The target is a DUF86 domain-containing protein.

Target sequence: MTRDAAVLLDDILESIEKIEEYARGANERDFKSDGLMQDAILRRLELIGEAVKSIPEKTRSENPRVPWREIAGLRDVLIHAYFGVEPERVWKVVKRDLPALKREATRLRDSLKKR

Starting minibinder sequence: GIEELLEKHTKELRKILVKFLSSPKGEERWGLRLIGLDPPEKPLPIEEVEEKVDKWLEENRESIKKYLEELVKAQ

Folding the sequences together gives this model.
């Protein structure tokens, strides 16, 4: 249902906004030395992955600009392999990949809410 | 004991990581990148996937053990 997808996209966007808030004013060095910030951002990435998995396949296939497949397993990897997470790689996802996700998720969420 | 728990957990994690890394459509790419198990651009033969995962598990054996020890202690 398109209503459910819009709610899930709102959840994704909220988590992205929280990650941005947590990272505000920090550089990579700050992030790598701050375990609380790392844990908070990782939890939000897990929520994003969970929400993406719940979006209907039809919606995902119709909107291929969102990197659904690349994101979908975030939670599964993180809960099974949290100990192997490398902070510098988390920072790269936050700085390099999240902005595009935010733009495309916003576009899609707004499109679905026009109904 | 802890060594038996380590063996069991590692077997389950191996199955999960092999499944993730052998996905032809690159599912879980963000998660795999976070733990340094970067998916290839093109699918690998299953034997190469298994080798890559087994290497990662060996490199992380002590980290897995510490994680499990903390879980037992918290219970």
């Amino acid at each position: 249902m398109t209503r459910d997808a819009a709610v899930l996209l709102d959840d994704i966007l909220e988590s992205i906004e929280k990650i941005e808030e947590y990272a505000r004013g920090a550089n990579e060095r700050d992030f790598k030395s701050d375990g609380l910030m790392q844990d908070a951002i990782l939890r939000r990435l897990e929520l994003i992955g969970e929400a993406v998995k719940s979006i209907p396949e039809k919606t995902r296939s119709e909107n291929p600009r969102v990197p659904w497949r690349e994101i979908a397993g975030l939670r599964d990897v993180l809960i099974h392999a949290y100990f192997g997470v490398e902070p510098e790689r988390v920072w790269k996802v936050v700085k390099r990949d999240l902005p595009a996700l935010k733009r495309e998720a916003t576009r899609l969420r707004d499109s679905l809410k026009k109904r | 004991g802890i060594e038996e728990l380590l063996e069991k957990h590692t077997k389950e994690l191996r199955k999960i990581l092999v499944k993730f890394l052998s996905s032809p459509k690159g599912e879980e790419r963000w998660g795999l990148r976070l733990i340094g198990l970067d998916p290839p651009e093109k699918p690998l033969p299953i034997e190469e996937v298994e080798e890559k995962v087994d290497k990662w598990l060996e490199e992380n054996r002590e980290s897995i053990k510490k994680y499990l020890e903390e879980l037992v202690k918290a219970q």

Every structure here is computed, and every outcome is a prediction drawn from a modelled interface rather than a measurement.

What happens when the first trial changes the binder's glutamate 28 to glycine? Predicted binding is far stronger, and this variant becomes the current lead. The loop residue gives up touching target Gly73 but keeps its backbone hydrogen bond with target Arg69, while binder His9 gains a hydrogen bond to target His80. Glycine's flexibility may let the loop and neighbouring helices settle more comfortably.

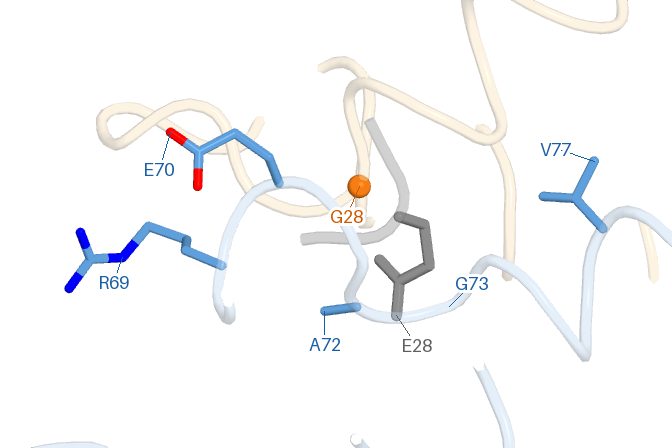
Glutamate 28 (gray) to glycine (orange), with target Arg69, Glu70, Ala72 and Gly73 in blue. These views use one predicted model apiece and draw its polar contacts as dashes; only those that persist from model to model count as bonds in the text.

How does tryptophan 56 to methionine fare in the binder's third helix? The modelled interface deteriorates, so tryptophan stays. Its ring rests against target Phe83, whereas methionine finds no lasting partner. A broad aromatic face probably suits that phenylalanine better than a thin, flexible chain.

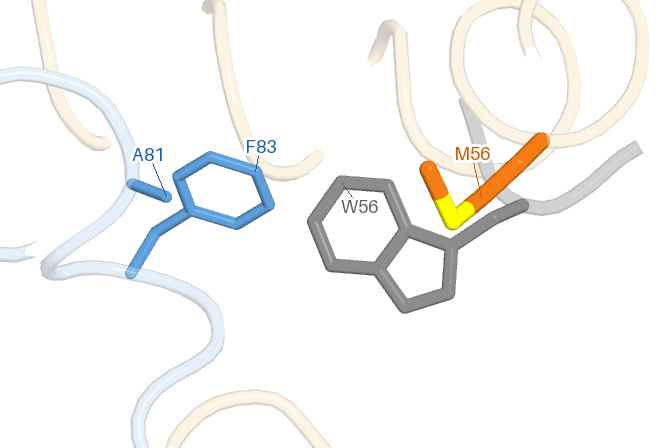
Tryptophan 56 to methionine, beside target Ala81 and Phe83.

What about leucine 34 to tyrosine, in the binder's second helix? Predicted binding is far weaker, and the edit is dropped. Leucine sits against target Leu78, Val90 and Val93; tyrosine keeps these and also reaches Leu42, Leu45 and Leu74. Despite the added contacts, its bulk and polar hydroxyl probably fit poorly in this greasy pocket.

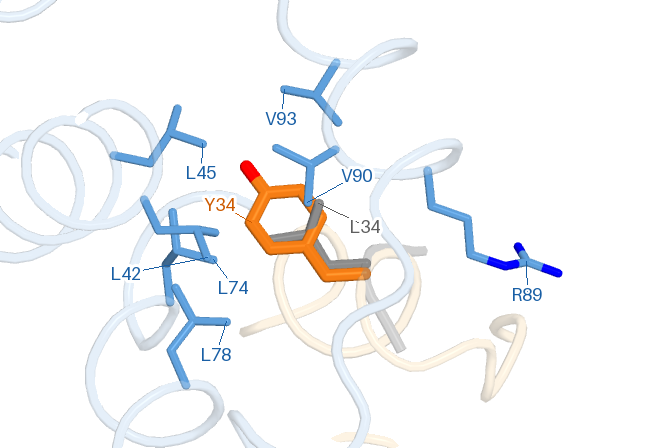
Leucine 34 to tyrosine, among target Leu42, Leu45, Leu74, Leu78, Val90 and Val93.

Does tyrosine 67 to methionine, in the third helix, make a difference? Predicted binding is about the same, and the current lead stands. Methionine keeps the contact with target Phe83 and adds Tyr82, but binder Leu13 and Ile16 lose contacts, perhaps cancelling any benefit.

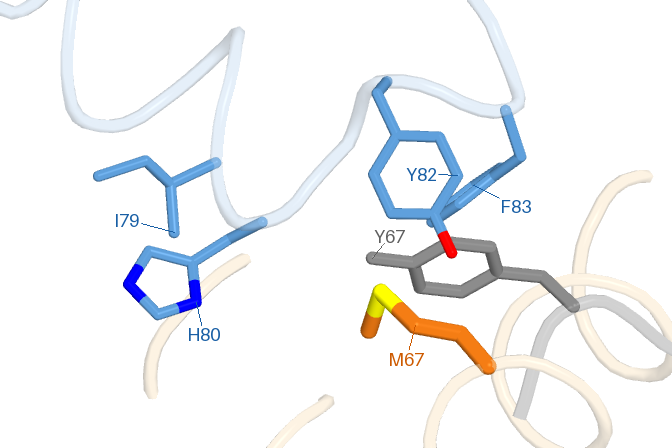
Tyrosine 67 to methionine, near target Tyr82 and Phe83.

What follows from changing isoleucine 35 to threonine in the second helix? The modelled interface holds roughly steady, and isoleucine is retained. It touches target Val77, Ala81, Gly84 and Val85, while the smaller, polar threonine reaches only Gly84. The lost contacts may be worth little, or shifts elsewhere may compensate.

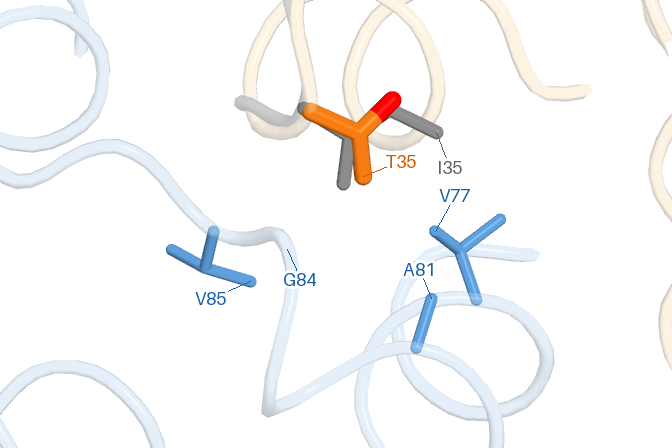
Isoleucine 35 to threonine, with target Val77, Ala81, Gly84 and Val85.

And tryptophan 30 to phenylalanine, in the same helix? This weakens predicted binding and is set aside. Both residues meet target Glu70, Ile71 and Asp97, but only tryptophan reaches Leu74, Val93, Leu98 and Leu101. The smaller ring seems to leave that hydrophobic pocket underfilled.

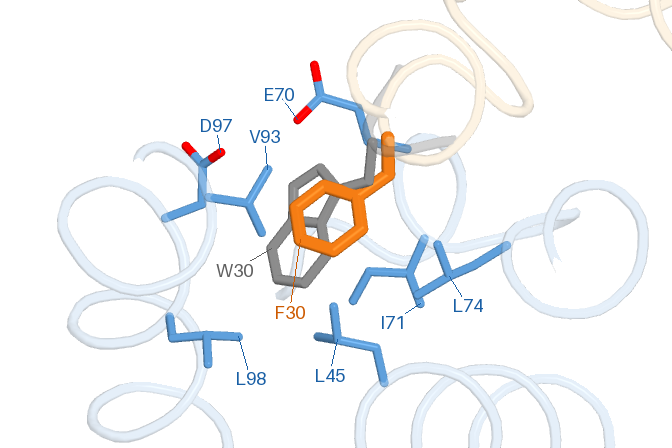
Tryptophan 30 to phenylalanine, among target Glu70, Ile71, Leu74, Val93, Asp97 and Leu98.

Where does histidine 9 to alanine, in the first helix, leave the design? Predicted binding is weaker, so histidine remains. It lies against target His80 and hydrogen bonds to that residue's backbone. Alanine's methyl group does neither, which likely explains the loss.

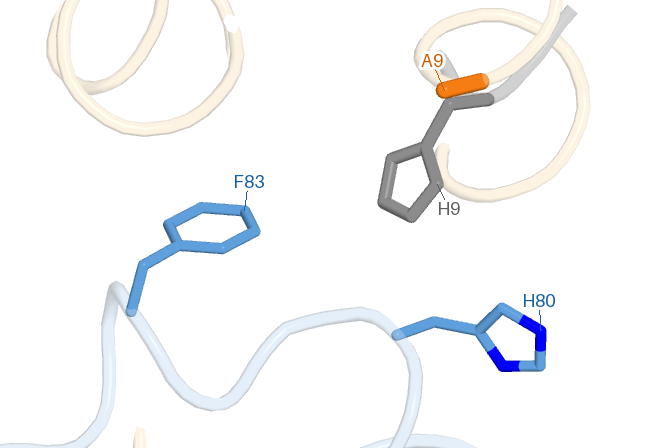
Histidine 9 to alanine, near target His80 and Phe83.

What does isoleucine 16 to methionine do, further along that helix? It makes little difference to predicted binding and is not kept. Both side chains touch target Asp76, and methionine exchanges His80 for Val77, apparently an even trade.

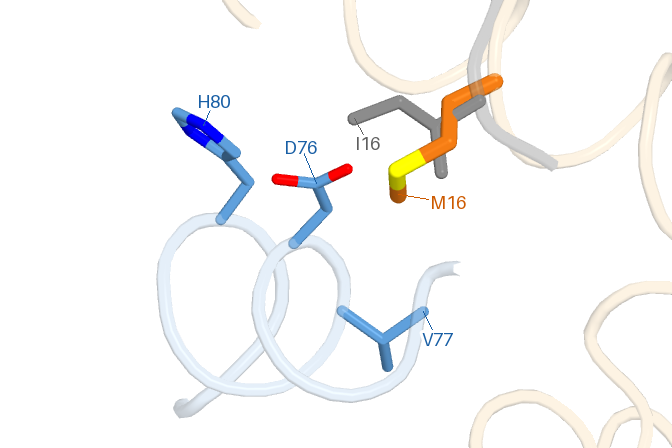
Isoleucine 16 to methionine, beside target Asp76, Val77 and His80.

How does the design respond to arginine 33 to lysine in the second helix? The modelled interface is about as good as before, and arginine stays. Lysine, also positive, preserves the salt bridge with target Asp97. A backbone hydrogen bond to target Arg89 disappears, possibly offset by a new contact with Val93.

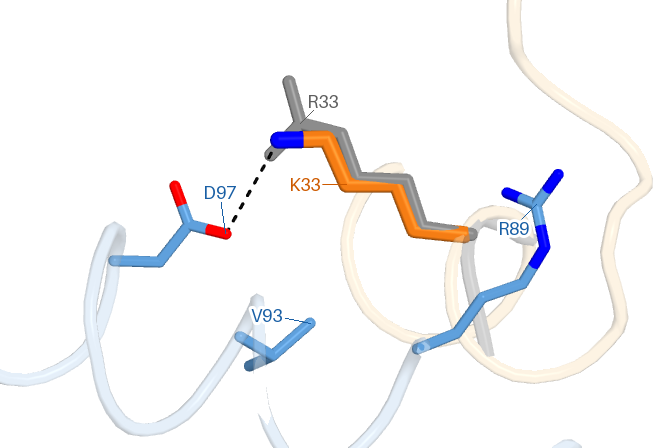
Arginine 33 to lysine, with target Arg89, Val93 and Asp97.

What if the edit is leucine 34 to glycine? The modelled interface deteriorates sharply, leaving the current lead in place. The backbone hydrogen bond with target Glu86 survives, but the contacts with Leu78, Val90 and Val93 vanish. Glycine presumably leaves the pocket empty and may also loosen the binder's helix.

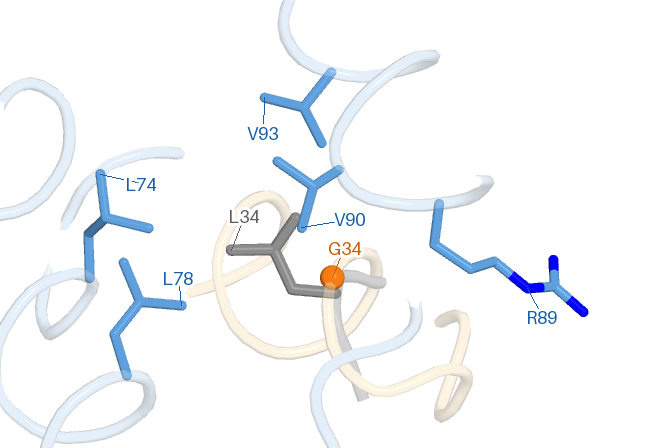
Leucine 34 to glycine, facing target Leu78, Val90 and Val93.

What comes of isoleucine 64 to methionine in the third helix? Predicted binding is stronger, and the edit joins Gly28 in the current lead. Either residue touches target Phe83, but the binder's neighbouring residues gain partners: Trp56 meets target Gly84, Ser63 meets Phe83, and Tyr67 meets Tyr82. The unbranched methionine may let this helix lie more snugly on the aromatic patch.

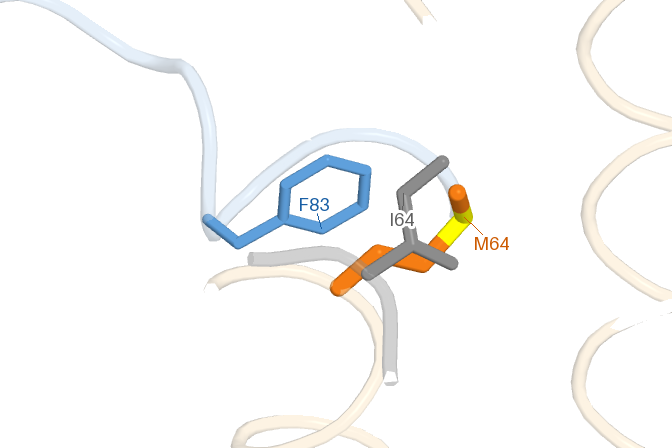
Isoleucine 64 to methionine, beside target Phe83.

With Met64 in the binder, how does leucine 34 to tyrosine fare? Once more predicted binding is far weaker, and leucine is kept. Tyrosine adds target Leu45 and Leu74 to leucine's contacts, much as before. The repeat suggests a mismatch local to the pocket, which the third-helix edit does not relieve.

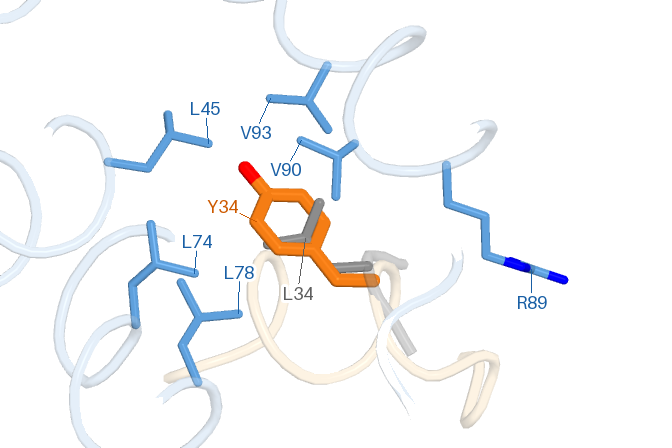
Leucine 34 to tyrosine, among target Leu45, Leu74, Leu78, Val90 and Val93.

What does a charge reversal, arginine 33 to glutamate, bring? Predicted binding hardly moves, and the edit is not adopted. The salt bridge to target Asp97 gives way to one with target Lys92, plus a contact with Val93. Meanwhile binder Arg29 pairs with Asp97, so the charges seem able to swap partners.

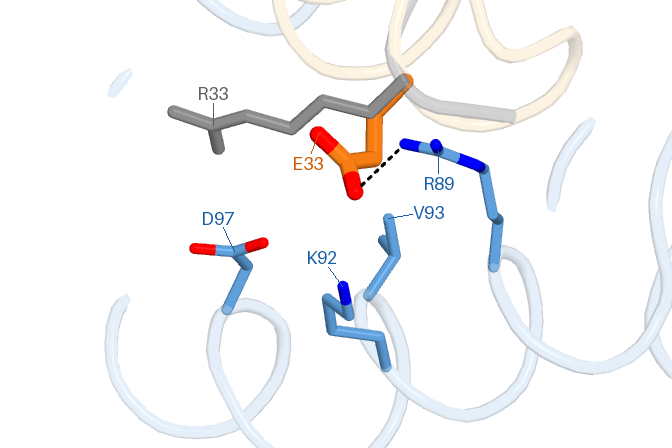
Arginine 33 to glutamate, with target Lys92, Val93 and Asp97.

Does isoleucine 35 to valine shift the outcome? The modelled interface comes out about level, so isoleucine stays. The shorter valine holds target Gly84 and Val85 but lets go of Val77 and Ala81. As with threonine, reaching those residues appears dispensable at this position.

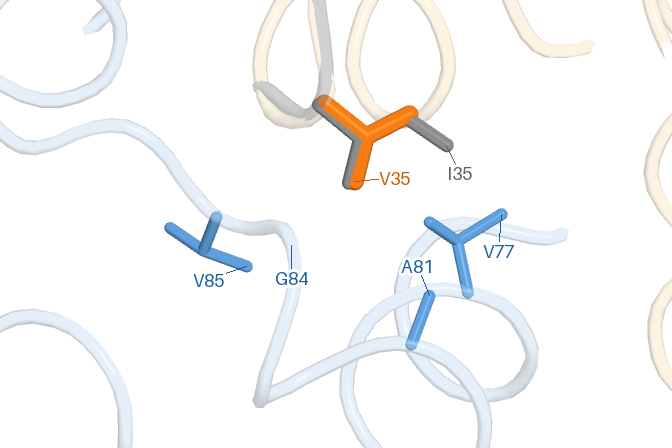
Isoleucine 35 to valine, with target Val77, Ala81, Gly84 and Val85.

What is the effect of tryptophan 56 to glycine? Predicted binding becomes far weaker, and the edit is discarded. Tryptophan covers target Phe83 and Gly84 in the current lead, and glycine holds neither. Methionine also lost its hold here, so the larger penalty may reflect a cavity or a less stable third helix.

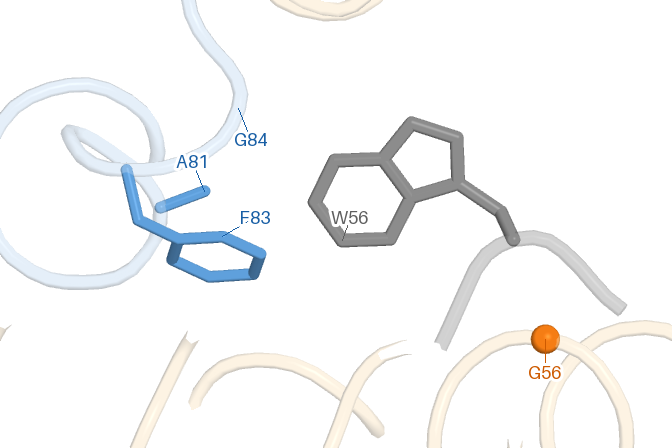
Tryptophan 56 to glycine, near target Ala81, Phe83 and Gly84.

How about lysine 42 to glutamate, in a binder loop? Predicted binding is essentially unchanged, and lysine remains. Neither residue makes a lasting contact with the target, which is probably why the charge matters so little.

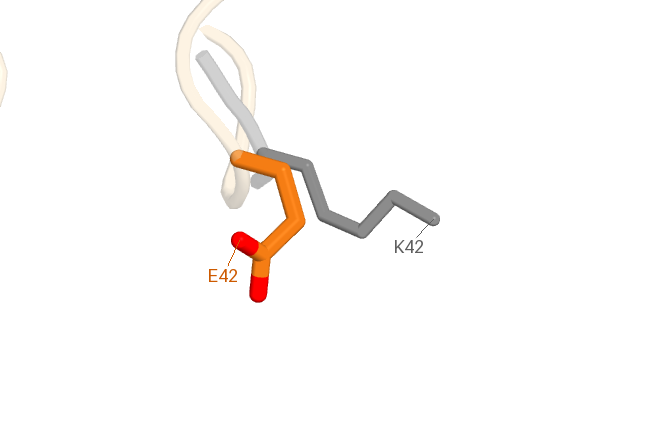
Lysine 42 to glutamate, with no target residue close enough to be drawn.

What happens with leucine 34 to isoleucine? The modelled interface improves, and the edit enters the current lead. Isoleucine keeps the contacts with target Leu78, Val90 and Val93 and the backbone hydrogen bond with Glu86, and adds Val85. Its different branching probably fits the pocket better at the same size. Binder Phe20 also shifts onto target Asp76 and Val77, and binder Gly28 hydrogen bonds with target Ala72, but both changes accompanied tyrosine too, so they hardly explain the gain alone.

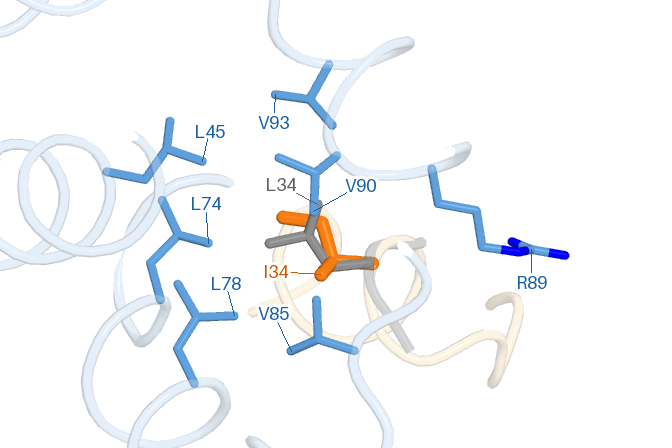
Leucine 34 to isoleucine, among target Leu78, Val85, Val90 and Val93.

The best design overall combines glutamate 28 to glycine, isoleucine 64 to methionine and leucine 34 to isoleucine, and its predicted binding is far stronger than the starting design's.

Final sequence: GIEELLEKHTKELRKILVKFLSSPKGEGRWGLRIIGLDPPEKPLPIEEVEEKVDKWLEENRESMKKYLEELVKAQ

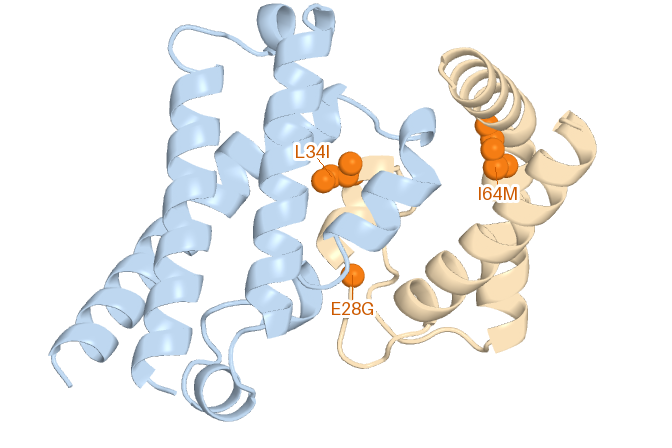
The whole final complex, with the target pale blue, the binder pale orange and the side chains that differ from the start as orange spheres.

So what does this target want from a binder? The predictions favor well-fitted hydrophobic anchors on the second helix: tryptophan at position 30, reaching target Leu74, Val93, Leu98 and Leu101, and a medium-sized aliphatic residue at 34, with isoleucine the best of those tried. Around target Phe83, they favor tryptophan at binder position 56 and methionine at 64. They also favor glycine at 28, where the binder's loop pairs with the target's backbone, and histidine at 9 to hydrogen bond with target His80.

Binder positions 16, 33, 35, 42 and 67 tolerate the substitutions tried, including charge reversals at 33 and 42. What the predictions disfavor is shrinking either tryptophan, trimming His9 to alanine, keeping glutamate at 28, and either emptying the pocket at 34 or crowding it with a polar aromatic ring.